The target is tumor necrosis factor ligand superfamily member 13-like, from Otophysi.

Target sequence: MAEITQRSRPLDTARDEGGICCDSAVCYGASGYHRFPERRTHAAGRDKRDVTKQRKRREKRHTFLHLVPVSSQSYNGHDTTVLSWAVGQSRGQGLQVSADTVTVEAEGTYFIYSQVLYKDTTWVMGHVITKRLKGAETKLMKCLKSMPSNVSQPLNTCYTAGIYFLESGSTLQLSVPRKSAELILTAHTTFMGLFNI

Starting binder: MRKFRITLKGLPKDSLQNNNYISSDLRIEEENVDEKTTHILIIPFKDDEKSDRIVQEIADQIKAFLDDDETLTLEEIEN

Predicted structure:
């Protein structure tokens, strides 16, 4: 009984529910046996609109932004390498990216994830996602990974994810706290993204 | 054999991923002391200047990720 087949019917194929309705509107409001309906009648209009509104509320429609890497760069005087992004996939409004900066226009709670593939001949690599808002700066997320040794081409990834509330105007930037870090910018292995929950 | 300990305070446990490994020069082991304190043990195979430099490099590389309220200390310890 919990599974009502009617709820699985595609809305656009909801035919006239047999109703009657002639232009369905029939029933209400006709005098005699033909009353109808009315125009607009009653029931049908209401139900369809109501169902559509309810389905929109029940669908999980996340605003999301999934980014793929374009380049990395170090600035003179800084011991960091910053990644710049392009949109891989996106939906909705309220999240933008420009070069190395993600801007959160729609405040909310977000699932944030990132992975970077490193090819560095060193001991420890990783990345930081820094949140900035109104002049304040926080290392919101950190991913630290030891690198393999005893190999001529060491490779490793660091993946991290978390859930954070972000105010409107917050920006996010992914950086590696190492000058001229050696990274592999392949979209399947280096990426960053977020979606509201 | 000499042992060095890096103590990280203020970071969640398991913040350094994949930190139990061996190289031709040393072995690294991790133990979490509590939710916000991690020890990283570094055990070089040789007692030489190269090993001292590598130990310091590892400490410096980890330190680069820390916020102001997070700390790293490095000390040599006995067995």
């Amino acid at each position: 009984m919990a599974e009502i087949t009617q709820r699985s019917r595609p809305l656009d194929t909801a035919r006239d529910e047999g109703g009657i309705c002639c232009d369905s509107a029939v029933c209400y409001g006709a005098s005699g046996y033909h009353r109808f309906p009315e125009r607009r009648t009653h029931a049908a209009g209401r139900d369809k609109r109501d169902v559509t509104k309810q389905r929109k509320r029940r669908e999980k429609r996340h605003t999301f932004l999934h980014l793929v890497p374009v380049s990395s760069q170090s600035y003179n005087g800084h011991d960091t390498t910053v990644l710049s992004w392009a949109v891989g996939q996106s939906r909705g409004q309220g999240l933008q990216v420009s070069a190395d900066t993600v801007t959160v226009e729609a405040e909310g709670t977000y699932f944030i994830y990132s992975q970077v593939l490193y090819k560095d001949t060193t001991w420890v690599m990783g990345h930081v996602i820094t949140k900035r808002l109104k002049g304040a700066e926080t290392k919101l997320m950190k991913c630290l990974k030891s690198m393999p040794s005893n190999v001529s081409q060491p490779l490793n990834t660091c993946y991290t994810a978390g859930i954070y509330f972000l105010e409107s105007g917050s920006t996010l930037q992914l950086s590696v706290p190492r000058k001229s870090a050696e990274l592999i910018l392949t979209a399947h292995t280096t990426f960053m993204g977020l979606f509201n929950i | 054999m000499r042992k060095f300990r890096i103590t990280l305070k203020g970071l969640p446990k398991d913040s350094l991923q994949n930190n139990n490994y061996i190289s031709s020069d040393l072995r690294i082991e991790e133990e979490n002391v509590d939710e916000k304190t991690t020890h990283i043990l570094i055990i070089p195979f040789k007692d030489d200047e190269k090993s001292d430099r590598i130990v310091q490099e590892i400490a410096d590389q980890i330190k680069a990720f820390l916020d102001d309220d997070e700390t790293l200390t490095l000390e040599e310890i006995e067995n």

Every structure and binding outcome here is a prediction, with no experimental measurement behind it.

Q: Round 1 makes Asn19Ile/Leu26Val in the binder. Asn19, in a loop, has no steady contact, and Leu26, on the second strand, only grazes target Trp123. Could this boost affinity?

A: Yes, tighter binding is predicted, and this variant becomes the parent, the design on which further substitutions are made. Ile19 rests against target Val124 and Lys145, and Val26 against Trp123. Binder Ser15 gains a backbone hydrogen bond with target Leu144, while binder Gln17 loses one with target Ser146. The added nonpolar contact plausibly helps, though neither substitution can be credited alone.

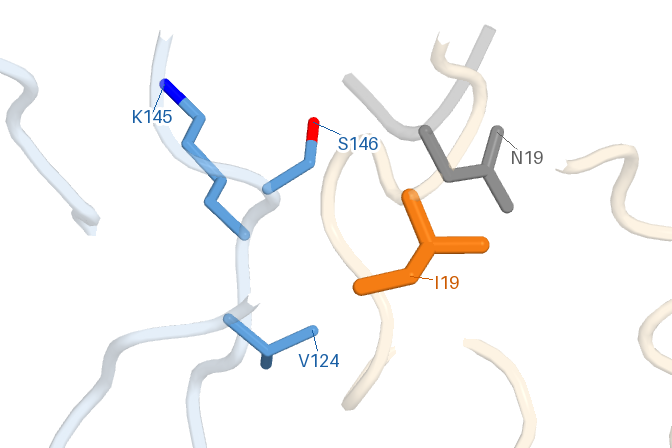
Asn19Ile beside target Val124, Lys145 and Ser146, with the old side chain gray, the new one orange and target residues blue. Throughout, dashed lines are the polar contacts of just the one model drawn; the discussion ignores those that don't recur across predictions.

Q: Round 2 tries Gln61Leu/Phe65Trp in the binder's first helix. Gln61 hydrogen-bonds to target Thr122 and the backbone of Trp123 and Val124. Phe65 lies against target Gly126, His127, Val128, Leu144 and Pro177. Is it worth it?

A: Probably not; binding is predicted to fall sharply. Leu61 touches target Val124, but its side chain cannot hydrogen-bond. Trp65 bonds to the backbone of target His127 and Cys143 and leaves Gly126. Lost polar anchoring, an oversized ring or both may be responsible.

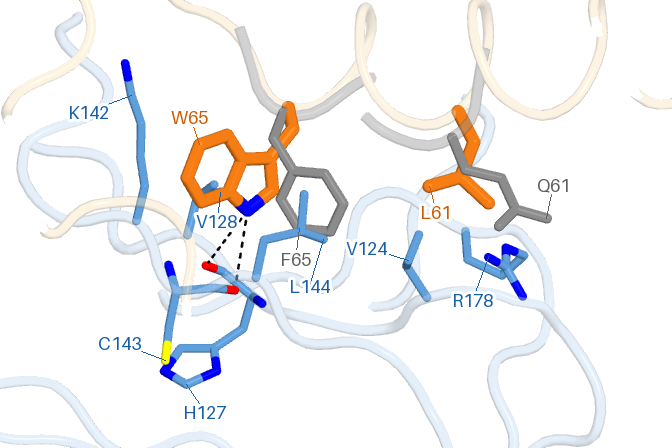
Phe65Trp and Gln61Leu among target Val124, His127, Val128 and Leu144.

Q: Round 3 is Gln61Trp/Glu70Trp. Binder Gln61 bonds to the target's Thr122 to Val124 segment, and Glu70, in a loop, forms a salt bridge with target Lys142. Does the variant bind more tightly than the parent?

A: No; it is predicted to be far weaker. The complex cannot be modelled with confidence, so new contacts are unknown. Replacing polar anchors with bulky rings is a plausible cause.

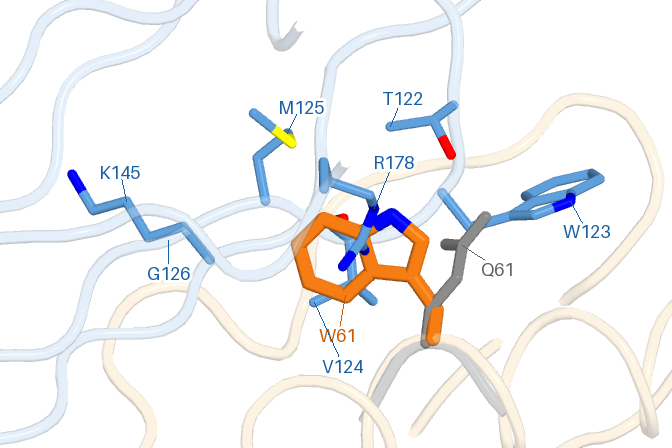
Gln61Trp, laid onto the parent's pose, near target Thr122, Trp123, Val124 and Arg178.

Q: Round 4 brings Gln17Asn/Phe65Leu. Binder loop residue Gln17 touches target Cys143, Lys145 and Cys158 and bonds to the backbone of Leu144 and Tyr159. Phe65 covers the patch around target Val128. Could shorter side chains strengthen binding?

A: No, a large loss is predicted. Asn17 keeps only target Cys158 and Tyr159, Leu65 no longer reaches Gly126, and binder Ser15 loses its backbone bond with target Leu144. The loop seems to loosen while the patch is less fully covered.

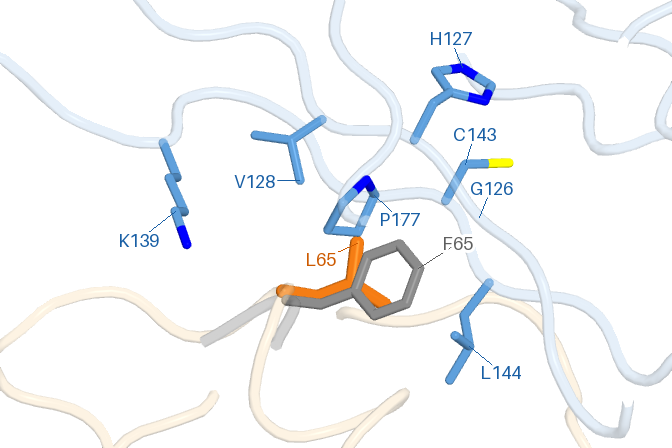
Phe65Leu near target Gly126, His127, Val128, Leu144 and Pro177.

Q: Round 5 changes binder loop residues with Asn18Gln/Asp67Tyr. Asn18 touches target Lys145 and bonds through its backbone to Ser146, while Asp67 bonds to the backbone of target Lys139. Is this worthwhile?

A: Probably not; predicted binding drops. Gln18 preserves the old contacts. Tyr67 lies against target Val128, Lys139 and Lys142 without the hydrogen bond, and binder Ala64 also loses its bond to Lys139. A neutral ring may suit these lysines less well than a small polar group.

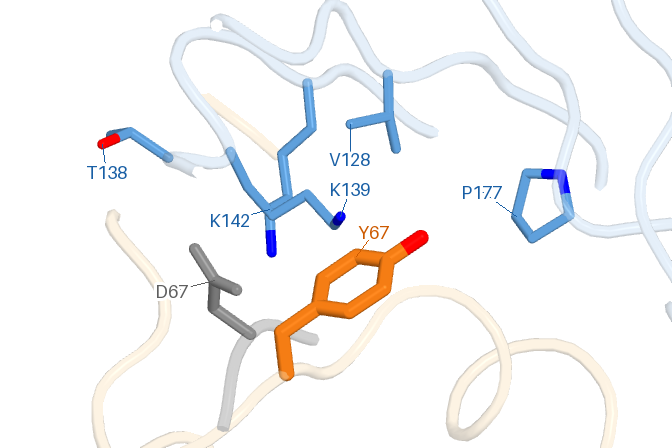
Asp67Tyr near target Val128, Lys139 and Lys142.

Q: Round 6 tests Gln61Ile/Glu70Ile, again replacing the binder's hydrogen bonds around target Trp123 and its salt bridge to target Lys142. Is binding tighter than the parent's?

A: No; it is expected to be much weaker, and no reliable binding arrangement emerges. Since isoleucine fails as tryptophan does, losing polar groups looks a likelier explanation than bulk alone.

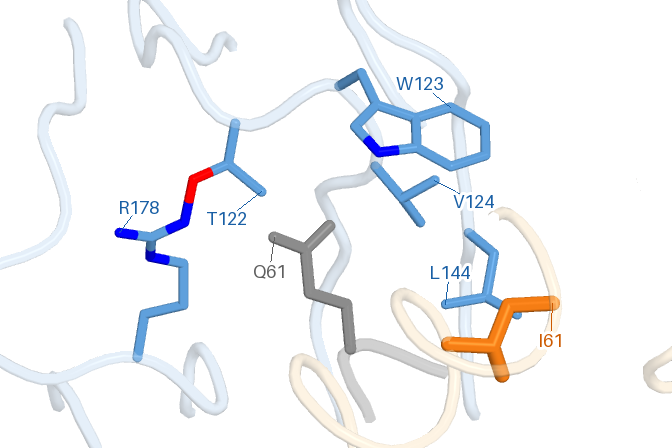
Gln61Ile near target Thr122, Trp123, Val124 and Arg178.

Q: Round 7 makes Phe65Trp/Asp67Gly. Binder Phe65 sits among target Gly126, Val128, Leu144 and Pro177, and Asp67 holds target Lys139. Could this improve affinity?

A: No, it likely reduces binding greatly, according to the prediction. Trp65 keeps the old contacts and adds target Met125, but Gly67 hardly reaches the lysines, and binder Gln61 loses its bond to target Trp123. The larger ring may disturb the helix's fit, or glycine may leave the loop too flexible.

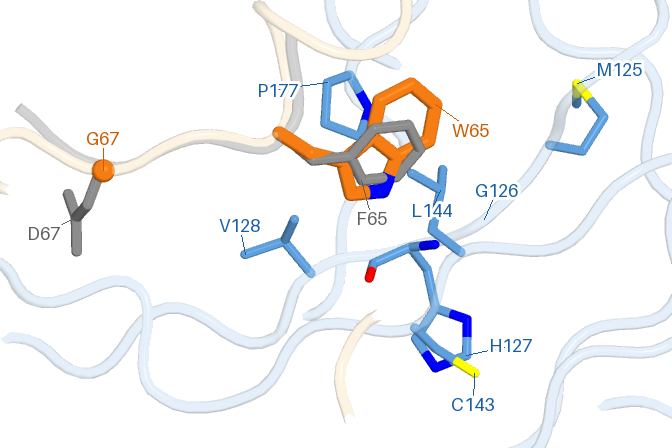
Phe65Trp and Asp67Gly, with target Met125, His127, Val128 and Leu144.

Q: Round 8 offers Ile54Val/Asp67Glu. Binder Ile54, in the first helix, leans on target Trp123, and Asp67 bonds to target Lys139. Are these conservative substitutions worth making?

A: Probably not; binding is predicted to decline. Val54 still touches target Trp123, and Glu67 keeps the Lys139 bond and adds Thr138. Elsewhere, binder Asn20 loses a bond to target Ser146 and binder Ser24 gains one to target Asn150. The contacts give no clear explanation.

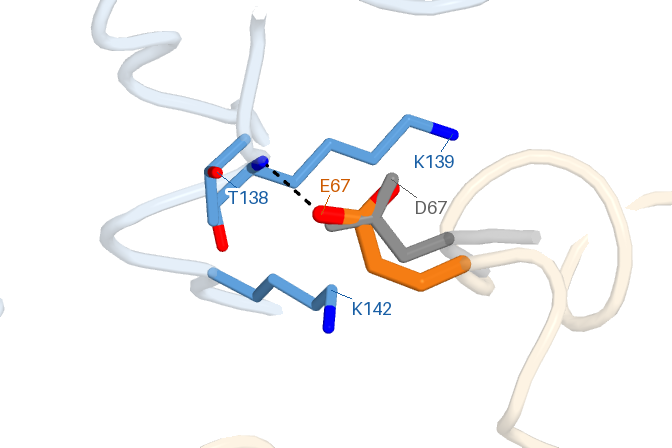
Asp67Glu near target Thr138, Lys139 and Lys142.

Q: Round 9 makes Phe65Gln alone, replacing the binder ring that meets target Gly126, His127, Val128, Leu144 and Pro177. Does this variant bind more tightly?

A: No; computed binding is far weaker. Gln65 loses target His127 and forms no hydrogen bond, and binder Gln17 loses its bond to target Tyr159. This round isolates position 65 and suggests that a flexible amide is a poor replacement for a phenyl ring on this largely nonpolar patch.

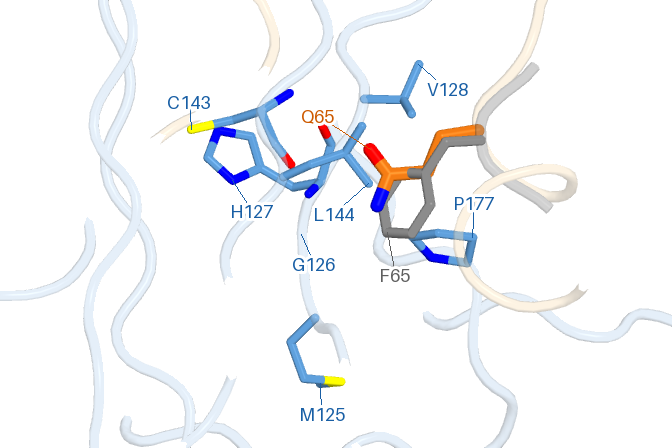
Phe65Gln among target Gly126, His127, Val128, Leu144 and Pro177.

Q: Round 10 combines Asn18Tyr/Glu70Gln. Binder Asn18 pairs its backbone with target Ser146, and Glu70 pairs its charge with target Lys142. Could this raise affinity?

A: No, a steep fall is predicted. Tyr18 only brushes target Leu144 and Lys145, and binder Ser15 and Gln17 lose their backbone bonds with Leu144. Gln70 keeps a hydrogen bond to target Lys142 but no salt bridge. The loop appears to peel away from the target strand as the charge attraction disappears.

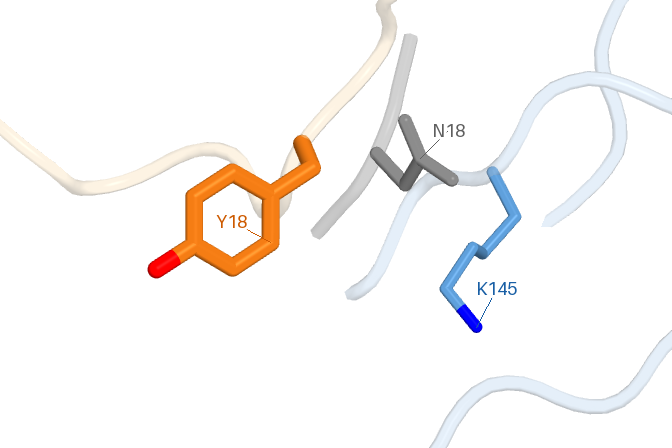
Asn18Tyr beside target Lys145.

Q: Round 11 considers Asn18His/Phe65Ile. Binder Asn18 lies along target Lys145 and Ser146, and Phe65 spans the patch from target Gly126 to Pro177. Is it worth trying?

A: Probably not; weaker binding is expected. His18 keeps a bond to target Ser146 but loses the backbone-to-backbone pairing. Ile65 retains target Val128, Leu144 and Pro177 and adds Lys142, but gives up Gly126 and His127. Both substitutions may fit less snugly.

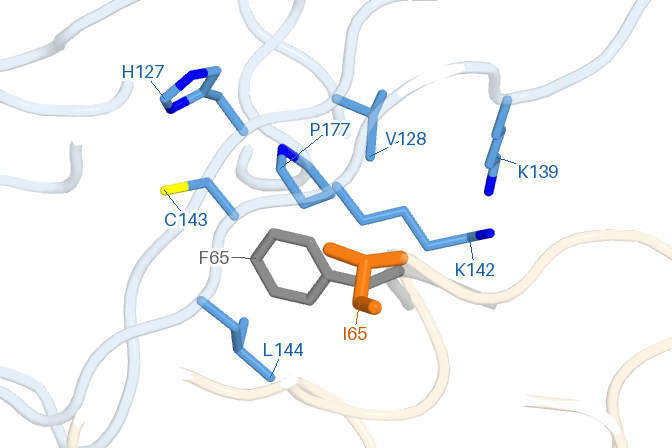
Phe65Ile near target His127, Val128, Lys142, Leu144 and Pro177.

Q: Round 12 is Gln61Val/Leu66Asp. Binder Gln61 hydrogen-bonds around target Trp123, and Leu66, just past the helix, bonds through its backbone to target Lys139. Does the variant outdo the parent?

A: No; binding is predicted to be much weaker. The binder shifts on the target. Val61 touches target Trp123 and Val124 without hydrogen bonds, and Asp66 scarcely meets Lys139. Losing both attachments may let the helix slide.

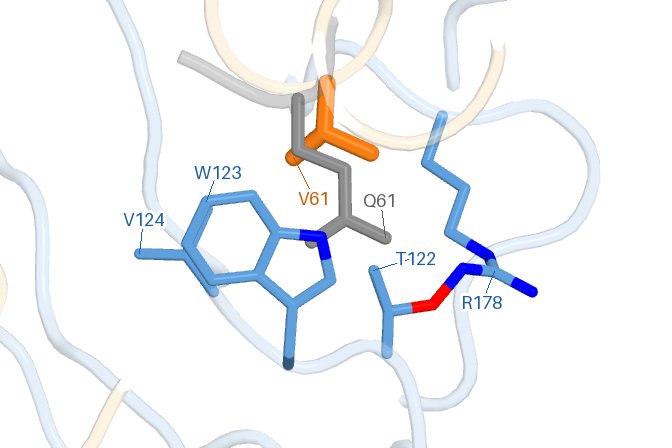
Gln61Val near target Thr122, Trp123, Val124 and Arg178.

Q: Round 13 makes Tyr21Pro in a binder loop. Tyr21 touches target Trp123, Ser146, Pro148 and Ser149, and hydrogen-bonds to Ser149. Could proline boost binding?

A: No, predicted binding stays about level, and the parent is kept. Pro21 retains target Trp123 and Ser146, while binder Ile22 picks up a backbone bond to target Ser149. The tyrosine seems dispensable, perhaps because its neighbors compensate.

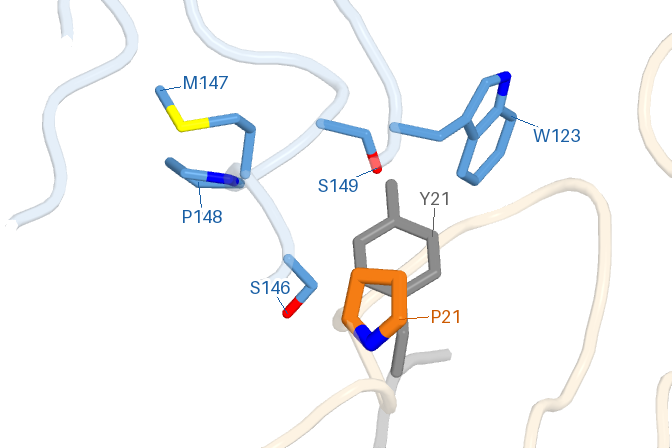
Tyr21Pro near target Trp123, Ser146, Pro148 and Ser149.

Q: Round 14 pairs Gln61Glu/Asp67Ser. Binder Gln61 bonds to target Thr122, Trp123 and Val124 and touches Arg178, while Asp67 bonds to target Lys139. Is this worth it?

A: Probably, yes. A gain is predicted, and this variant becomes the parent. Glu61 keeps the bonds to the backbone of target Trp123 and Val124, though not the one to Thr122, and Ser67 bonds to target Lys142. A carboxylate accepts backbone hydrogen bonds well and may benefit from nearby target Arg178, although no salt bridge appears. Either substitution could account for the gain.

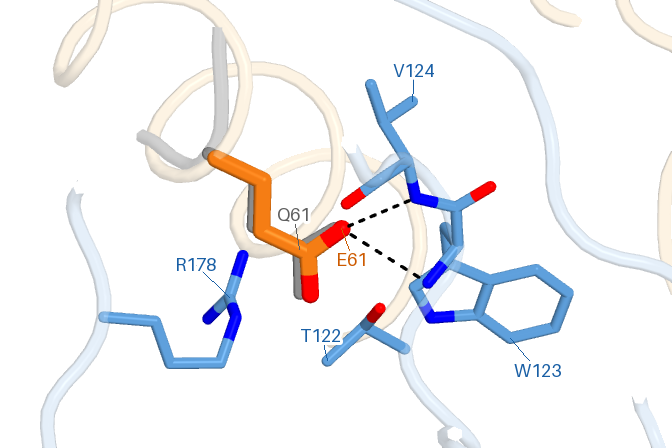
Gln61Glu near target Thr122, Trp123, Val124 and Arg178.

Q: Round 15 introduces Ser15Arg/Glu61Tyr. Binder loop residue Ser15 touches target Lys142 and pairs with the Leu144 backbone, and Glu61 holds the backbone of target Trp123 and Val124. Is binding tighter than the new parent's?

A: No; it is predicted to be far weaker, and the binder cannot be placed with confidence. Arginine might be repelled by target Lys142, and tyrosine probably cannot reproduce the carboxylate's hydrogen bonds.

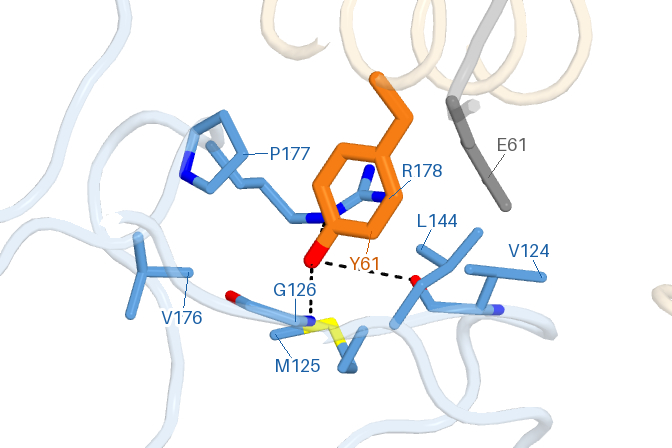
Glu61Tyr near target Val124, Met125, Pro177 and Arg178.

Q: Round 16 makes Tyr21Val. In this parent, binder Tyr21 rests on target Trp123, Ser146 and Pro148 and hydrogen-bonds to Ser149. Could valine increase affinity?

A: Yes, it is predicted to, and this variant becomes the parent. Val21 only skims target Trp123, Ser146 and Ser149, so contacts do not explain the gain. Together with the proline result, it suggests that the ring's interactions add little.

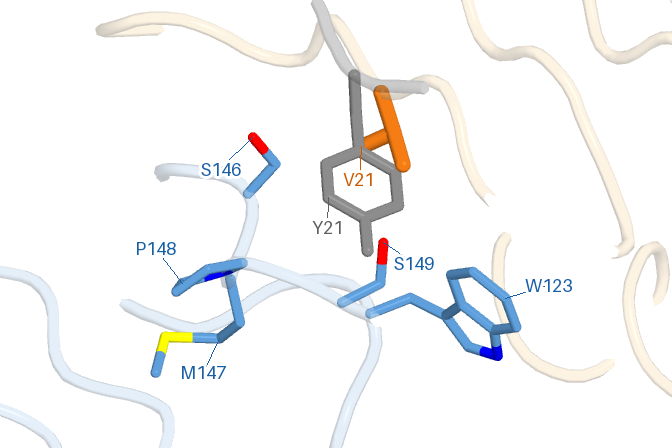
Tyr21Val near target Trp123, Ser146, Pro148 and Ser149.

Q: Round 17 tries Ser15Glu/Ala64Glu. Binder Ser15 meets target Lys142 and Leu144. Ala64, in the helix, touches target Pro177 and bonds through its backbone to Lys139. Are the added charges worthwhile?

A: Probably not; binding is predicted to fall. Glu15 forms a salt bridge with target Lys142, and Glu64 with target Arg178. However, the bond from position 64 to target Lys139 disappears, as does some packing by binder Gln17 and Ile19. Exposed salt bridges may not repay those losses.

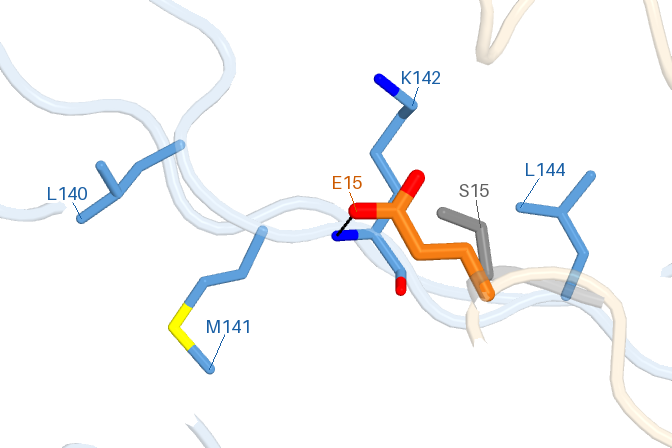
Ser15Glu near target Lys142 and Leu144.

The best design is the round 16 variant, carrying Asn19Ile/Tyr21Val/Leu26Val/Gln61Glu/Asp67Ser. It is predicted to bind far better than the starting binder, with a confidently modelled interface.

Final binder: MRKFRITLKGLPKDSLQNINVISSDVRIEEENVDEKTTHILIIPFKDDEKSDRIVQEIADEIKAFLSDDETLTLEEIEN

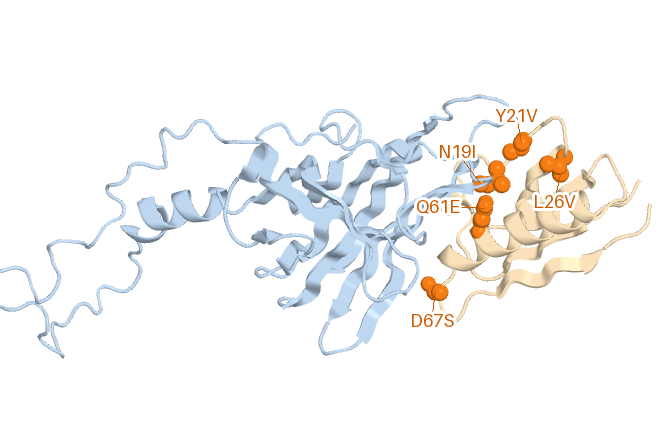
The final complex, with the target pale blue, the binder pale orange and side chains that differ from the start as orange spheres.

The predictions favor a binder whose helix carries phenylalanine at 65, covering target Met125 to Val128, Leu144 and Pro177, and glutamate or glutamine at 61, accepting hydrogen bonds from the backbone of target Trp123 and Val124. Every variant that replaces Phe65, or puts a nonpolar or aromatic residue at 61, fares worse, though only Phe65Gln is tested alone.

They also favor keeping the binder loop from Ser15 to Asn20 bonded along target Leu144 to Ser146, with Gln17 and Asn18 intact. Aliphatic side chains at binder positions 19, 26, 54, 58 and 62 cover target Trp123 and Val124, and valine serves better than tyrosine at 21. Binder Ser67 and Glu70 supply a small polar group and a negative charge for target Lys142. What the predictions advise against is trading these hydrogen bonds and close fits for bulk or extra salt bridges.